# Reshaping a nanobody against a phage tail assembly protein

The target is a phage tail assembly protein from Enterobacteriaceae.

Target sequence: MEAFLDSMIIPLSRPYTIDGVEYSELTMYEPKLRDKILFSKDKGDIEEKSARMMARLLNVSEQALYDLPACDYSRIEEAFNELVKTPTERKPIFS

Starting nanobody, numbered sequentially along the chain: EVQLVESGGGLVQPGRSLTLSCAASGFTGSIFWMGWYRQAPGKQRELVAAIPSYFPSYADSVKGRFTISRDNAKNSIYLQMNSLRPEDTALYYCAAHVTGNGGQTYWGQGTQVTVSS

Co-folded model of the target and the binder:
């Protein structure tokens, strides 16, 4: 079986340096009730509060996400869409 | 071409309810979030409610009165507006963020909600 049960690996279009470490992929962990509650209480605009939630699920800073190309952030959004499904409904989206 | 079609606006008395609907079509890829914005005359457009997948959020001024819901099979969202007040009077716009090609946000033409006695 793969890492779909509680996380998804997101390959990036090119390597990125975050806090002195180079990444060619990120790992997003599935959202929990805490994440839903934090998102609902966040007063930012939808794009800002979405980025804060994505950063938490990826365990990176918001600034690191703001520095990503839009095409890589779009991959992060697609991974989130899969991870909110039950594990049996999740599909591989990066190959 | 991506289209967002709003419906359900109208004139209602304070304290009454309305349901807005928005259906998205013509896109490729998937929808990350959909939401409702509103703009009253002379004011800036403001976010009312948004829902990335099943994670709803609301502006403080509408919490407890408005409920956003999403039907992914129909690519549609709904806004149940209860206990309407004159300050809810605005042109309500549907918006959708579609992933792919770096992501893009699309807007509907708007539906008018007028709350007046």
């Amino acid at each position: 079986m793969e890492a779909f049960l509680d996380s998804m690996i997101i390959p990036l279009s090119r390597p990125y340096t975050i806090d002195g470490v180079e990444y060619s992929e990120l790992t997003m962990y599935e959202p929990k009730l805490r994440d839903k509650i934090l998102f609902s209480k966040d007063k930012g605009d939808i794009e800002e509060k979405s980025a804060r939630m994505m950063a938490r699920l990826l365990n990176v800073s918001e600034q690191a996400l703001y520095d990503l190309p839009a095409c890589d952030y779009s991959r992060i959004e697609e991974a989130f869409n899969e991870l909110v499904k039950t594990p049996t409904e999740r599909k591989p989206i990066f190959s | 071409e991506v289209q967002l079609v709003e419906s359900g606006g109208g004139l209602v008395q304070p304290g009454r309810s309305l349901t807005l609907s928005c259906a998205a079509s013509g896109f490729t890829g998937s929808i990350f979030w959909m939401g409702w914005y509103r703009q009253a005359p002379g004011k800036q457009r403001e976010l009312v409610a948004a829902i990335p997948s099943y994670f709803p959020s609301y502006a403080d001024s509408v919490k407890g009165r408005f409920t956003i819901s999403r039907d992914n099979a129909k690519n549609s969202i709904y806004l149940q507006m209860n206990s309407l007040r004159p300050e809810d009077t605005a042109l309500y716009y549907c918006a959708a963020h579609v992933t792919g090609n770096g992501g893009q946000t699309y807007w509907g033409q708007g539906t008018q909600v007028t709350v007046s006695s």

All structures and outcomes here are computed predictions, not measurements.

## The CDR loops along the target's Ala70 to Val84 stretch

Round 1: Would Y54I+T99I hurt how the binder sticks to the target?

Result: No, it is predicted to help. In CDR3, Thr99 hydrogen-bonds to target Glu78, whereas Ile99 lies against Ser74, Glu77 and Glu78. In CDR2, Tyr54 grazes target Lys36, while Ile54 rests on Val84. Binder Phe32 gains target Met54, and binder Ser53 trades a hydrogen bond to Asn81 for contact with Phe80. Broader nonpolar packing may outweigh the lost bonds. This variant becomes the parent, the design on which further replacements are made.

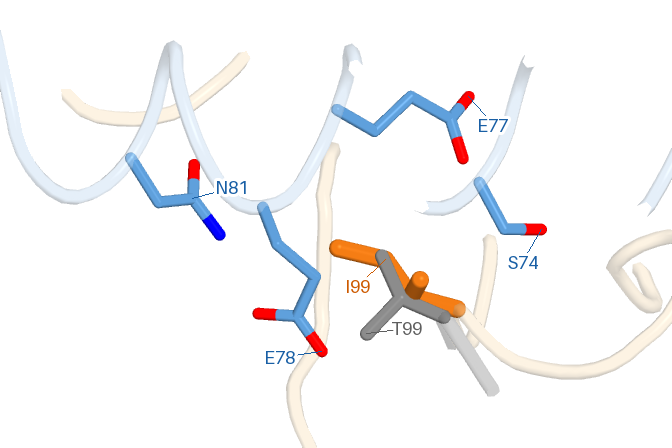
T99I, with the old side chain gray, the new one orange, and target Ser74, Glu77, Glu78 and Asn81 blue. In every panel, a dashed line is a polar contact in that particular model; a bond that most other predictions lack is treated as absent in the text.

Round 2: Does I31H+F32N outperform the parent at binding?

Result: No, it is predicted to fall far short. In CDR1, Ile31 bonds to target Asn81 through its backbone, which histidine could also do. Phe32 nestles against target Ser50, Met54, Glu77 and Phe80, a patch that small, polar asparagine probably cannot fill. The variant has no reliable modelled placement.

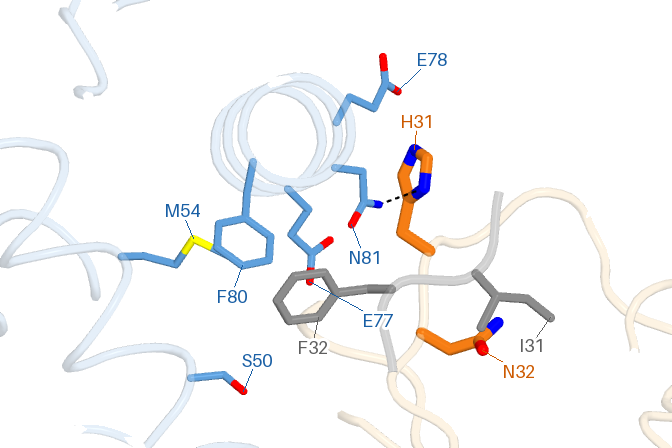
I31H+F32N near target Ser50, Met54, Phe80 and Asn81.

Round 3: With S30I+G103P, does the binder become less sticky?

Result: Yes, much less by prediction, and no convincing complex emerges. Isoleucine cannot keep the hydrogen bond from CDR1 Ser30 to target Glu78. Gly103 only brushes target Ser74, but proline there may restrict the shape of CDR3.

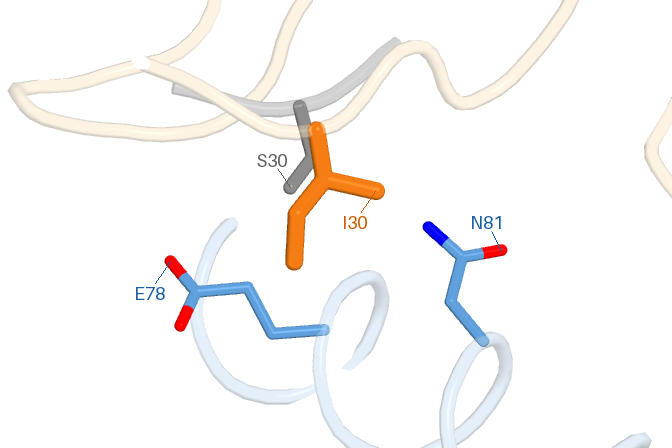
S30I beside target Glu78 and Asn81.

Round 4: Is S53G+G103Y likely to improve, impair or maintain binding?

Result: It is predicted to improve binding, and both replacements join the parent. Where Gly103 offers almost nothing, Tyr103 leans on target Ala70 and Tyr73 and hydrogen-bonds to the Ala70 backbone. Gly53 gives up most of serine's contact with target Phe80, while binder Ile54 and His97 ease off Val84 and Glu77, respectively. The new aromatic foothold plausibly outweighs these losses, though neither replacement is tested alone.

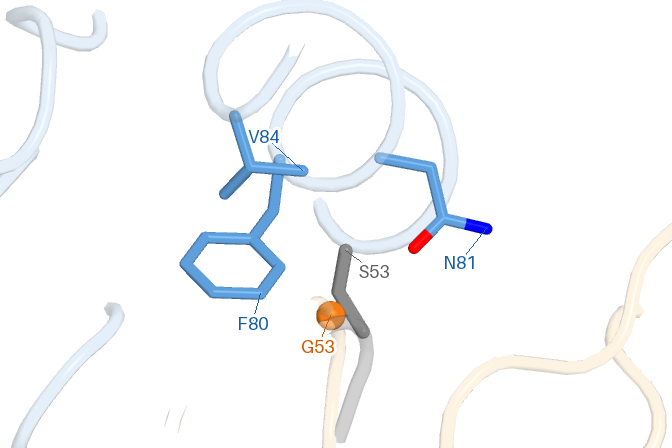
S53G beside target Phe80, Asn81 and Val84.

## The aromatic side chains and their neighbours

Round 5: Would one expect F32H+F55L to bind less well than the parent?

Result: Yes, far weaker binding is expected, with no dependable docking. Phe55 in CDR2 sits among target Pro31, Asp35, Lys36, Phe39 and Met53, while Phe32 covers the patch around Met54 and Phe80. Leucine lacks the broad ring and histidine is more polar, so either may fit these largely greasy surfaces poorly.

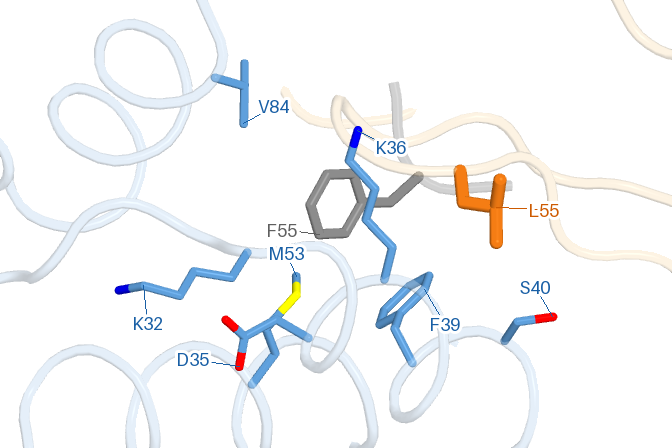
F55L among target Asp35, Lys36, Phe39 and Met53.

Round 6: Would G53Y+F55S hurt the binder's grip?

Result: Yes, it is predicted to hurt badly. Ser55 keeps target Lys36 and hydrogen-bonds to Ser40, but abandons Pro31, Asp35, Phe39 and Met53. Binder Ser57 also loses Phe39. Tyr53 reaches target Asn81 and Val84, and binder Ile54 gains Lys36 and Phe80, apparently too little to make up for the missing ring.

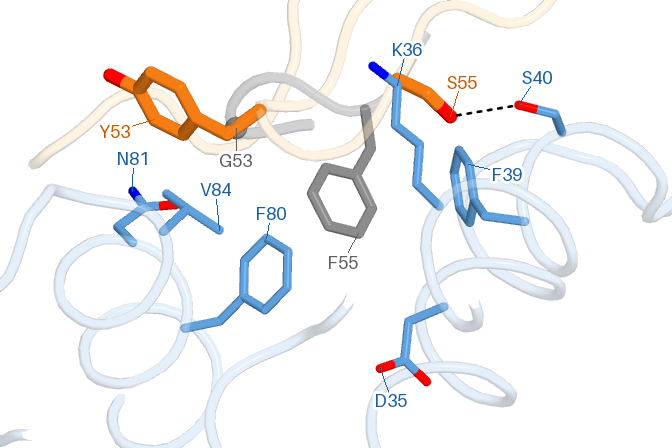
G53Y+F55S near target Lys36, Phe39, Ser40, Asn81 and Val84.

Round 7: Does F32A+F55P bind better than the parent?

Result: No, it is predicted to underperform severely, and its position on the target is uncertain. The rings that meet target Met54 and Phe80 on one side and Phe39 and Met53 on the other are both gone. Alanine and proline are probably too small to substitute.

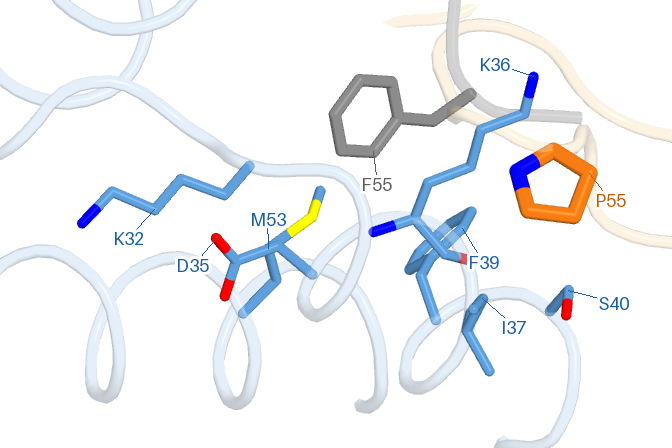
F55P laid onto the earlier design's pose, near target Lys36, Phe39 and Met53.

Round 8: Does F32L+W33K make the binder less sticky?

Result: Yes, it is computed to be far less sticky, without a credible bound arrangement. Leucine offers less surface than Phe32. Next door, Trp33 rests on target Ile46 and hydrogen-bonds to Glu47. Lysine might pair with that acid, but would probably cover Ile46 poorly.

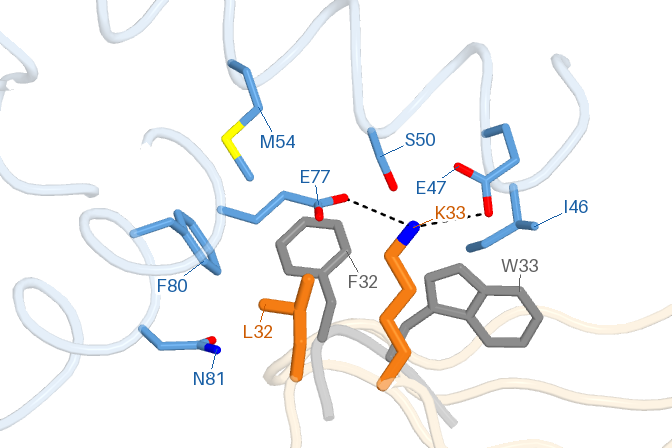
F32L+W33K near target Ile46, Glu47, Met54 and Phe80.

Round 9: Should I31R+Y103R improve, impair or maintain binding?

Result: It is predicted to impair binding greatly. Arg31 could in principle retain the backbone bond to target Asn81, but Arg103 puts a flexible, charged chain where a ring meets target Ala70 and Tyr73. With no trustworthy complex, the cause stays unresolved.

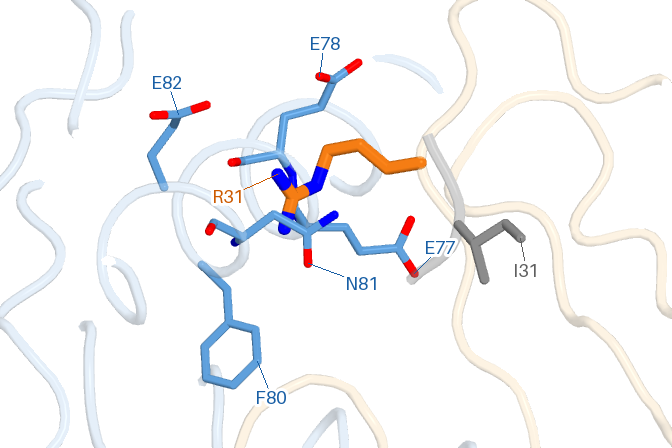
I31R laid onto the earlier design's pose, near target Glu78, Asn81 and Glu82.

## CDR3 at the target's glutamates, and the adjoining loops

Round 10: Would one anticipate weaker binding from I54L+I99H?

Result: Yes, much weaker binding is predicted. Leu54, like isoleucine, hardly engages the target. His99 retains target Ser74 and Glu77 and adds a hydrogen bond to Glu77, but loses Glu78. Nonpolar packing may suit position 99 better, although these modest contact changes do not explain so large a drop.

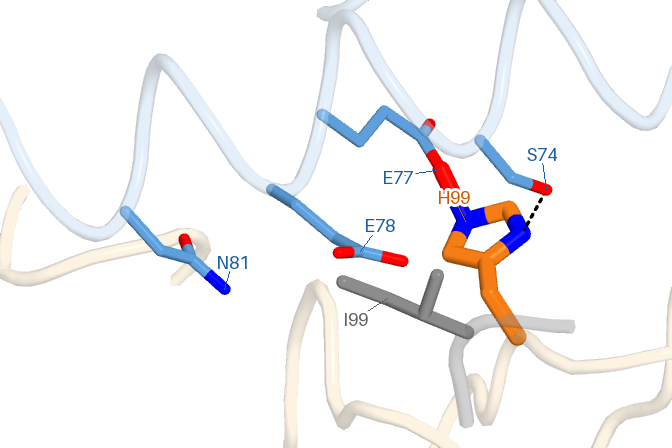
I99H beside target Ser74, Glu77 and Glu78.

Round 11: Would F55D+T105N hurt how the binder holds on?

Result: Yes, it is predicted to hurt. Of the phenylalanine's partners, Asp55 keeps only target Lys36, and binder Ser57 slips off Phe39. Binder Ile54 picks up Lys36, Phe39 and Met53, perhaps partly standing in for the ring. In CDR3, Thr105 has no steady partner and Asn105 merely skims target Glu47.

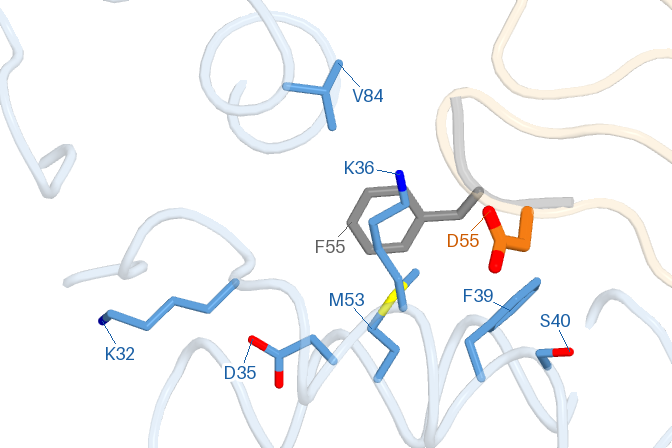
F55D among target Asp35, Lys36, Phe39 and Met53.

Round 12: Does F32K+S57F outperform the parent?

Result: No, predicted binding is far poorer, with no settled placement. Lys32 brings a charge to the patch around target Met54 and Phe80. In CDR2, Ser57 touches target Phe39 and hydrogen-bonds to Lys49. Phenylalanine cannot make that bond and may crowd the site.

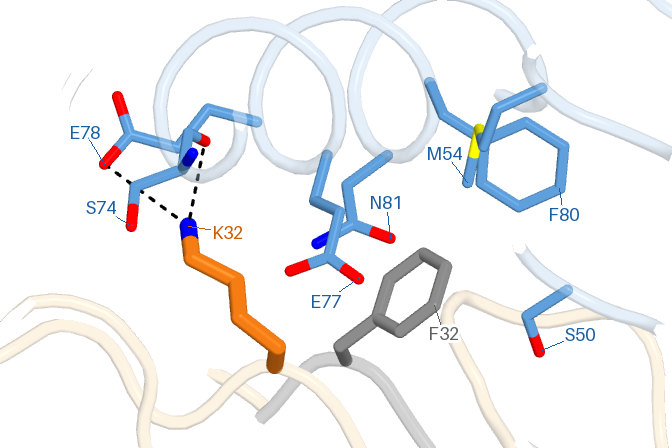
F32K near target Ser50, Met54, Glu77 and Phe80.

Round 13: With I99E+Y103P, does the binder lose stickiness?

Result: Yes, a large loss is predicted, and the complex cannot be modelled reliably. Glu99 would put a negative charge where isoleucine lies against target Glu77 and Glu78, inviting repulsion. Pro103 removes both the ring resting on target Tyr73 and the hydroxyl bonding to the Ala70 backbone.

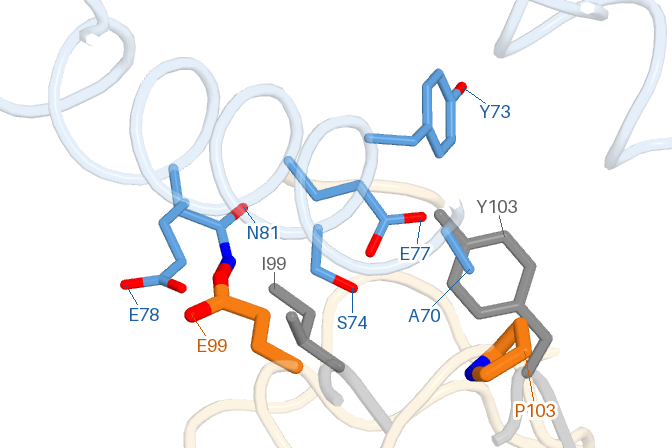
I99E+Y103P near target Ala70, Tyr73, Glu77 and Glu78.

Round 14: Is G53S+H97Y likely to improve, impair or maintain binding?

Result: It is expected to impair binding sharply. Ser53, like glycine, only grazes target Phe80 and Val84. In CDR3, His97 hydrogen-bonds to target Glu47 and Glu77, whereas Tyr97 scarcely reaches Glu77. Binder Trp33 loses its Glu47 bond and Phe32 loses Ser50, suggesting that the larger ring disturbs CDR1.

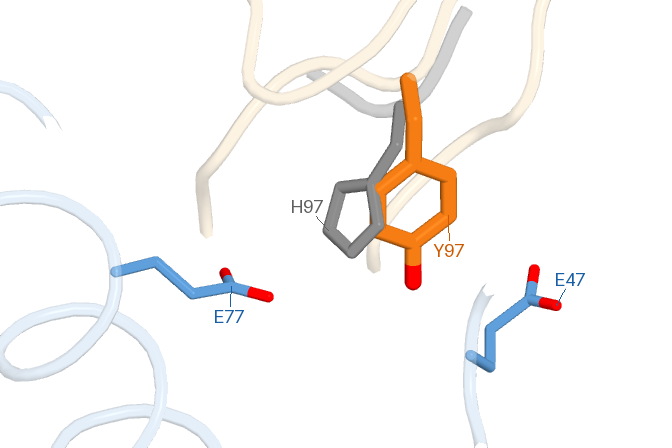
H97Y beside target Glu47 and Glu77.

Round 15: Would one expect S30G+H97L to bind less well?

Result: Yes, far weaker binding is expected, and no clear docking emerges. Ser30 now only brushes target Asn81, though glycine could loosen CDR1. Leucine cannot reproduce the hydrogen bonds from His97 to target Glu47 and Glu77, which may be the greater cost.

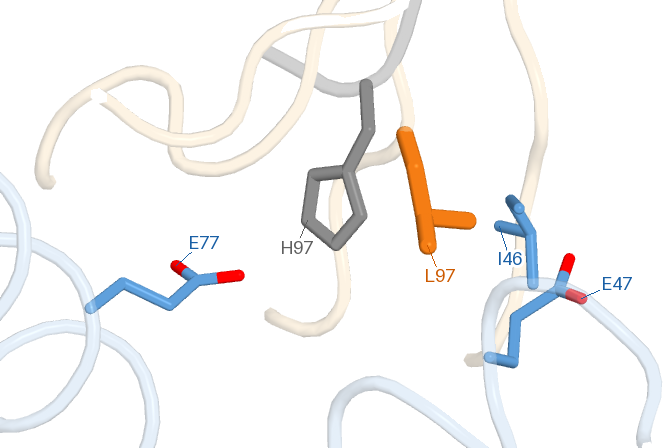
H97L near target Ile46, Glu47 and Glu77.

Round 16: Would H97Y+I99T hurt binding?

Result: Yes, it is predicted to hurt. This time Tyr97 touches and hydrogen-bonds to target Glu77, but the bonds from binder positions 33 and 97 to Glu47 vanish again. Thr99 keeps only target Glu77, giving up Ser74 and Glu78. A new backbone bond from binder Gly100 to Ser74 apparently does not compensate.

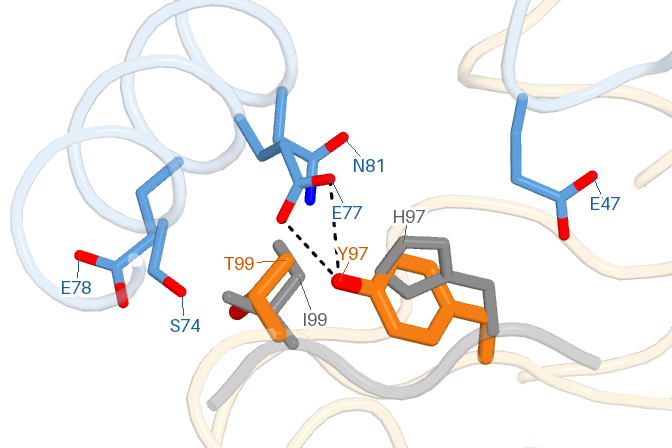
H97Y+I99T near target Glu47, Ser74, Glu77 and Glu78.

## CDR2 around the target's Phe39

Round 17: Does F32N+S57V outperform the parent at binding?

Result: No, it is predicted to do far worse, with no believable bound structure. Asparagine again removes the ring facing target Met54 and Phe80. Valine might still touch target Phe39, but lacks the hydroxyl with which Ser57 bonds to Lys49.

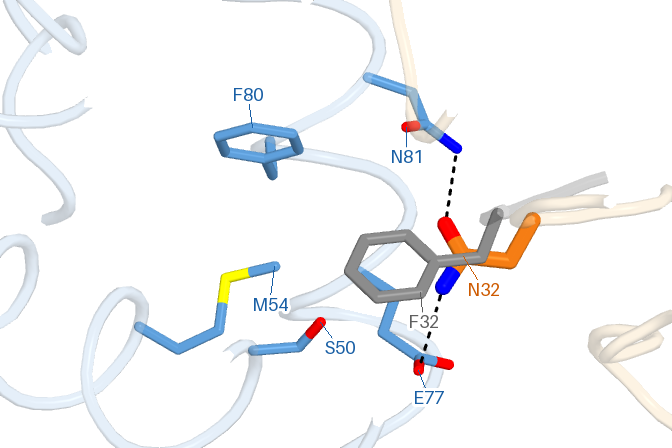
F32N near target Ser50, Met54, Glu77 and Phe80.

Round 18: With P52I+Y58L, does the binder become less sticky?

Result: No, it is predicted to become stickier, and this variant is the new parent. Pro52 touches target Phe39 and Ile46, while Ile52 keeps Phe39 and exchanges Ile46 for Ser50 and Phe80, plausibly filling space between the two rings. Neither Tyr58 nor Leu58 steadily contacts the target, though an indirect effect is possible. Framework Tyr37 now touches and hydrogen-bonds to target Asp45, binder Tyr103 adds a bond to the Leu68 backbone, and His97 loses its bond to Glu47.

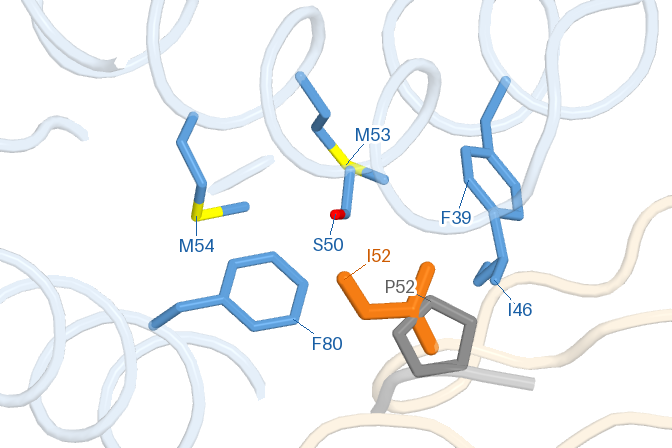
P52I among target Phe39, Ile46, Ser50 and Phe80.

Round 19: Should F55E+S57E improve, impair or maintain binding?

Result: It is predicted to impair binding. Glu55 keeps target Lys36 but loses Pro31, Phe39, Met53 and Phe80, a nonpolar surface that probably suits a carboxylate poorly. Glu57 stays on target Phe39 and hydrogen-bonds to Ser40 instead of Lys49. Binder His97 regains Glu47, but Tyr37 and Ala50 lose target Asp45 and Ile46, respectively.

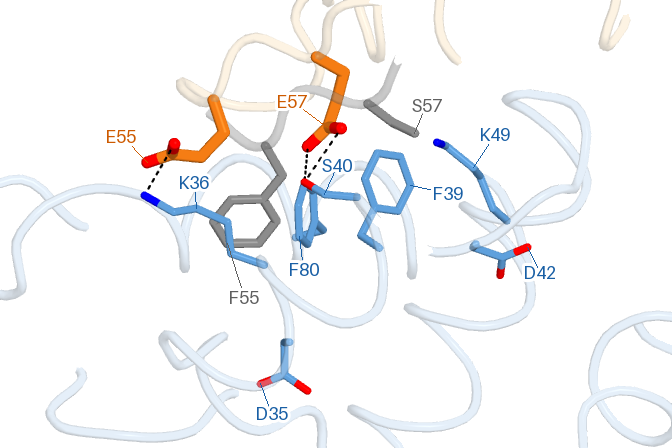
F55E+S57E near target Lys36, Phe39, Ser40 and Lys49.

## The whole interface

The best design comes from round 18. It carries P52I+S53G+Y54I+Y58L+T99I+G103Y and is predicted to bind far better than the start, with a confidently modelled interface.

Final sequence: EVQLVESGGGLVQPGRSLTLSCAASGFTGSIFWMGWYRQAPGKQRELVAAIIGIFPSLADSVKGRFTISRDNAKNSIYLQMNSLRPEDTALYYCAAHVIGNGYQTYWGQGTQVTVSS

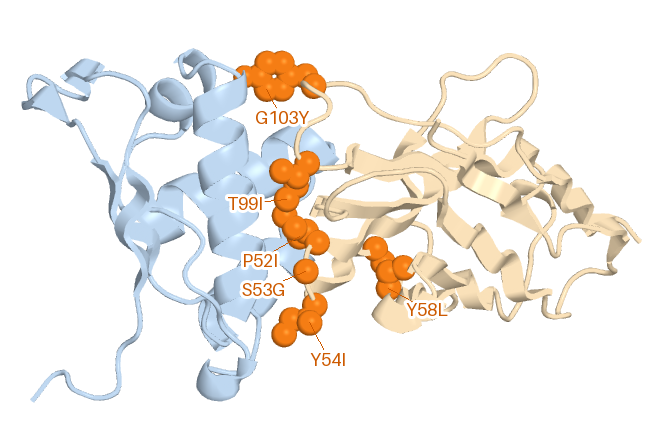
The final complex, with the target pale blue, the binder pale orange and the side chains that differ from the start as orange spheres.

The predictions favor a hydrophobic core: binder Phe32 against target Met54 and Phe80, Phe55 against Pro31, Phe39 and Met53, and an aliphatic Ile52 reaching Phe39 and Phe80. In CDR3 they favor nonpolar Ile99 along the target helix at Ser74 to Glu78, a compact hydrogen-bonding His97 at Glu77, and Tyr103 with its hydroxyl on the Leu68 and Ala70 backbone.

Around this core, the favored design keeps binder Trp33 on target Ile46, a small polar Ser57 at Lys49, Tyr37 at Asp45, a salt bridge from Asp60 to Lys43, and a backbone bond from position 31 to Asn81.

The predictions argue against smaller, polar or charged side chains at 32 and 55, tyrosine or leucine at 97, polar or acidic residues at 99, and proline or arginine at 103. Because the replacements all come in pairs, each single-position preference remains an inference.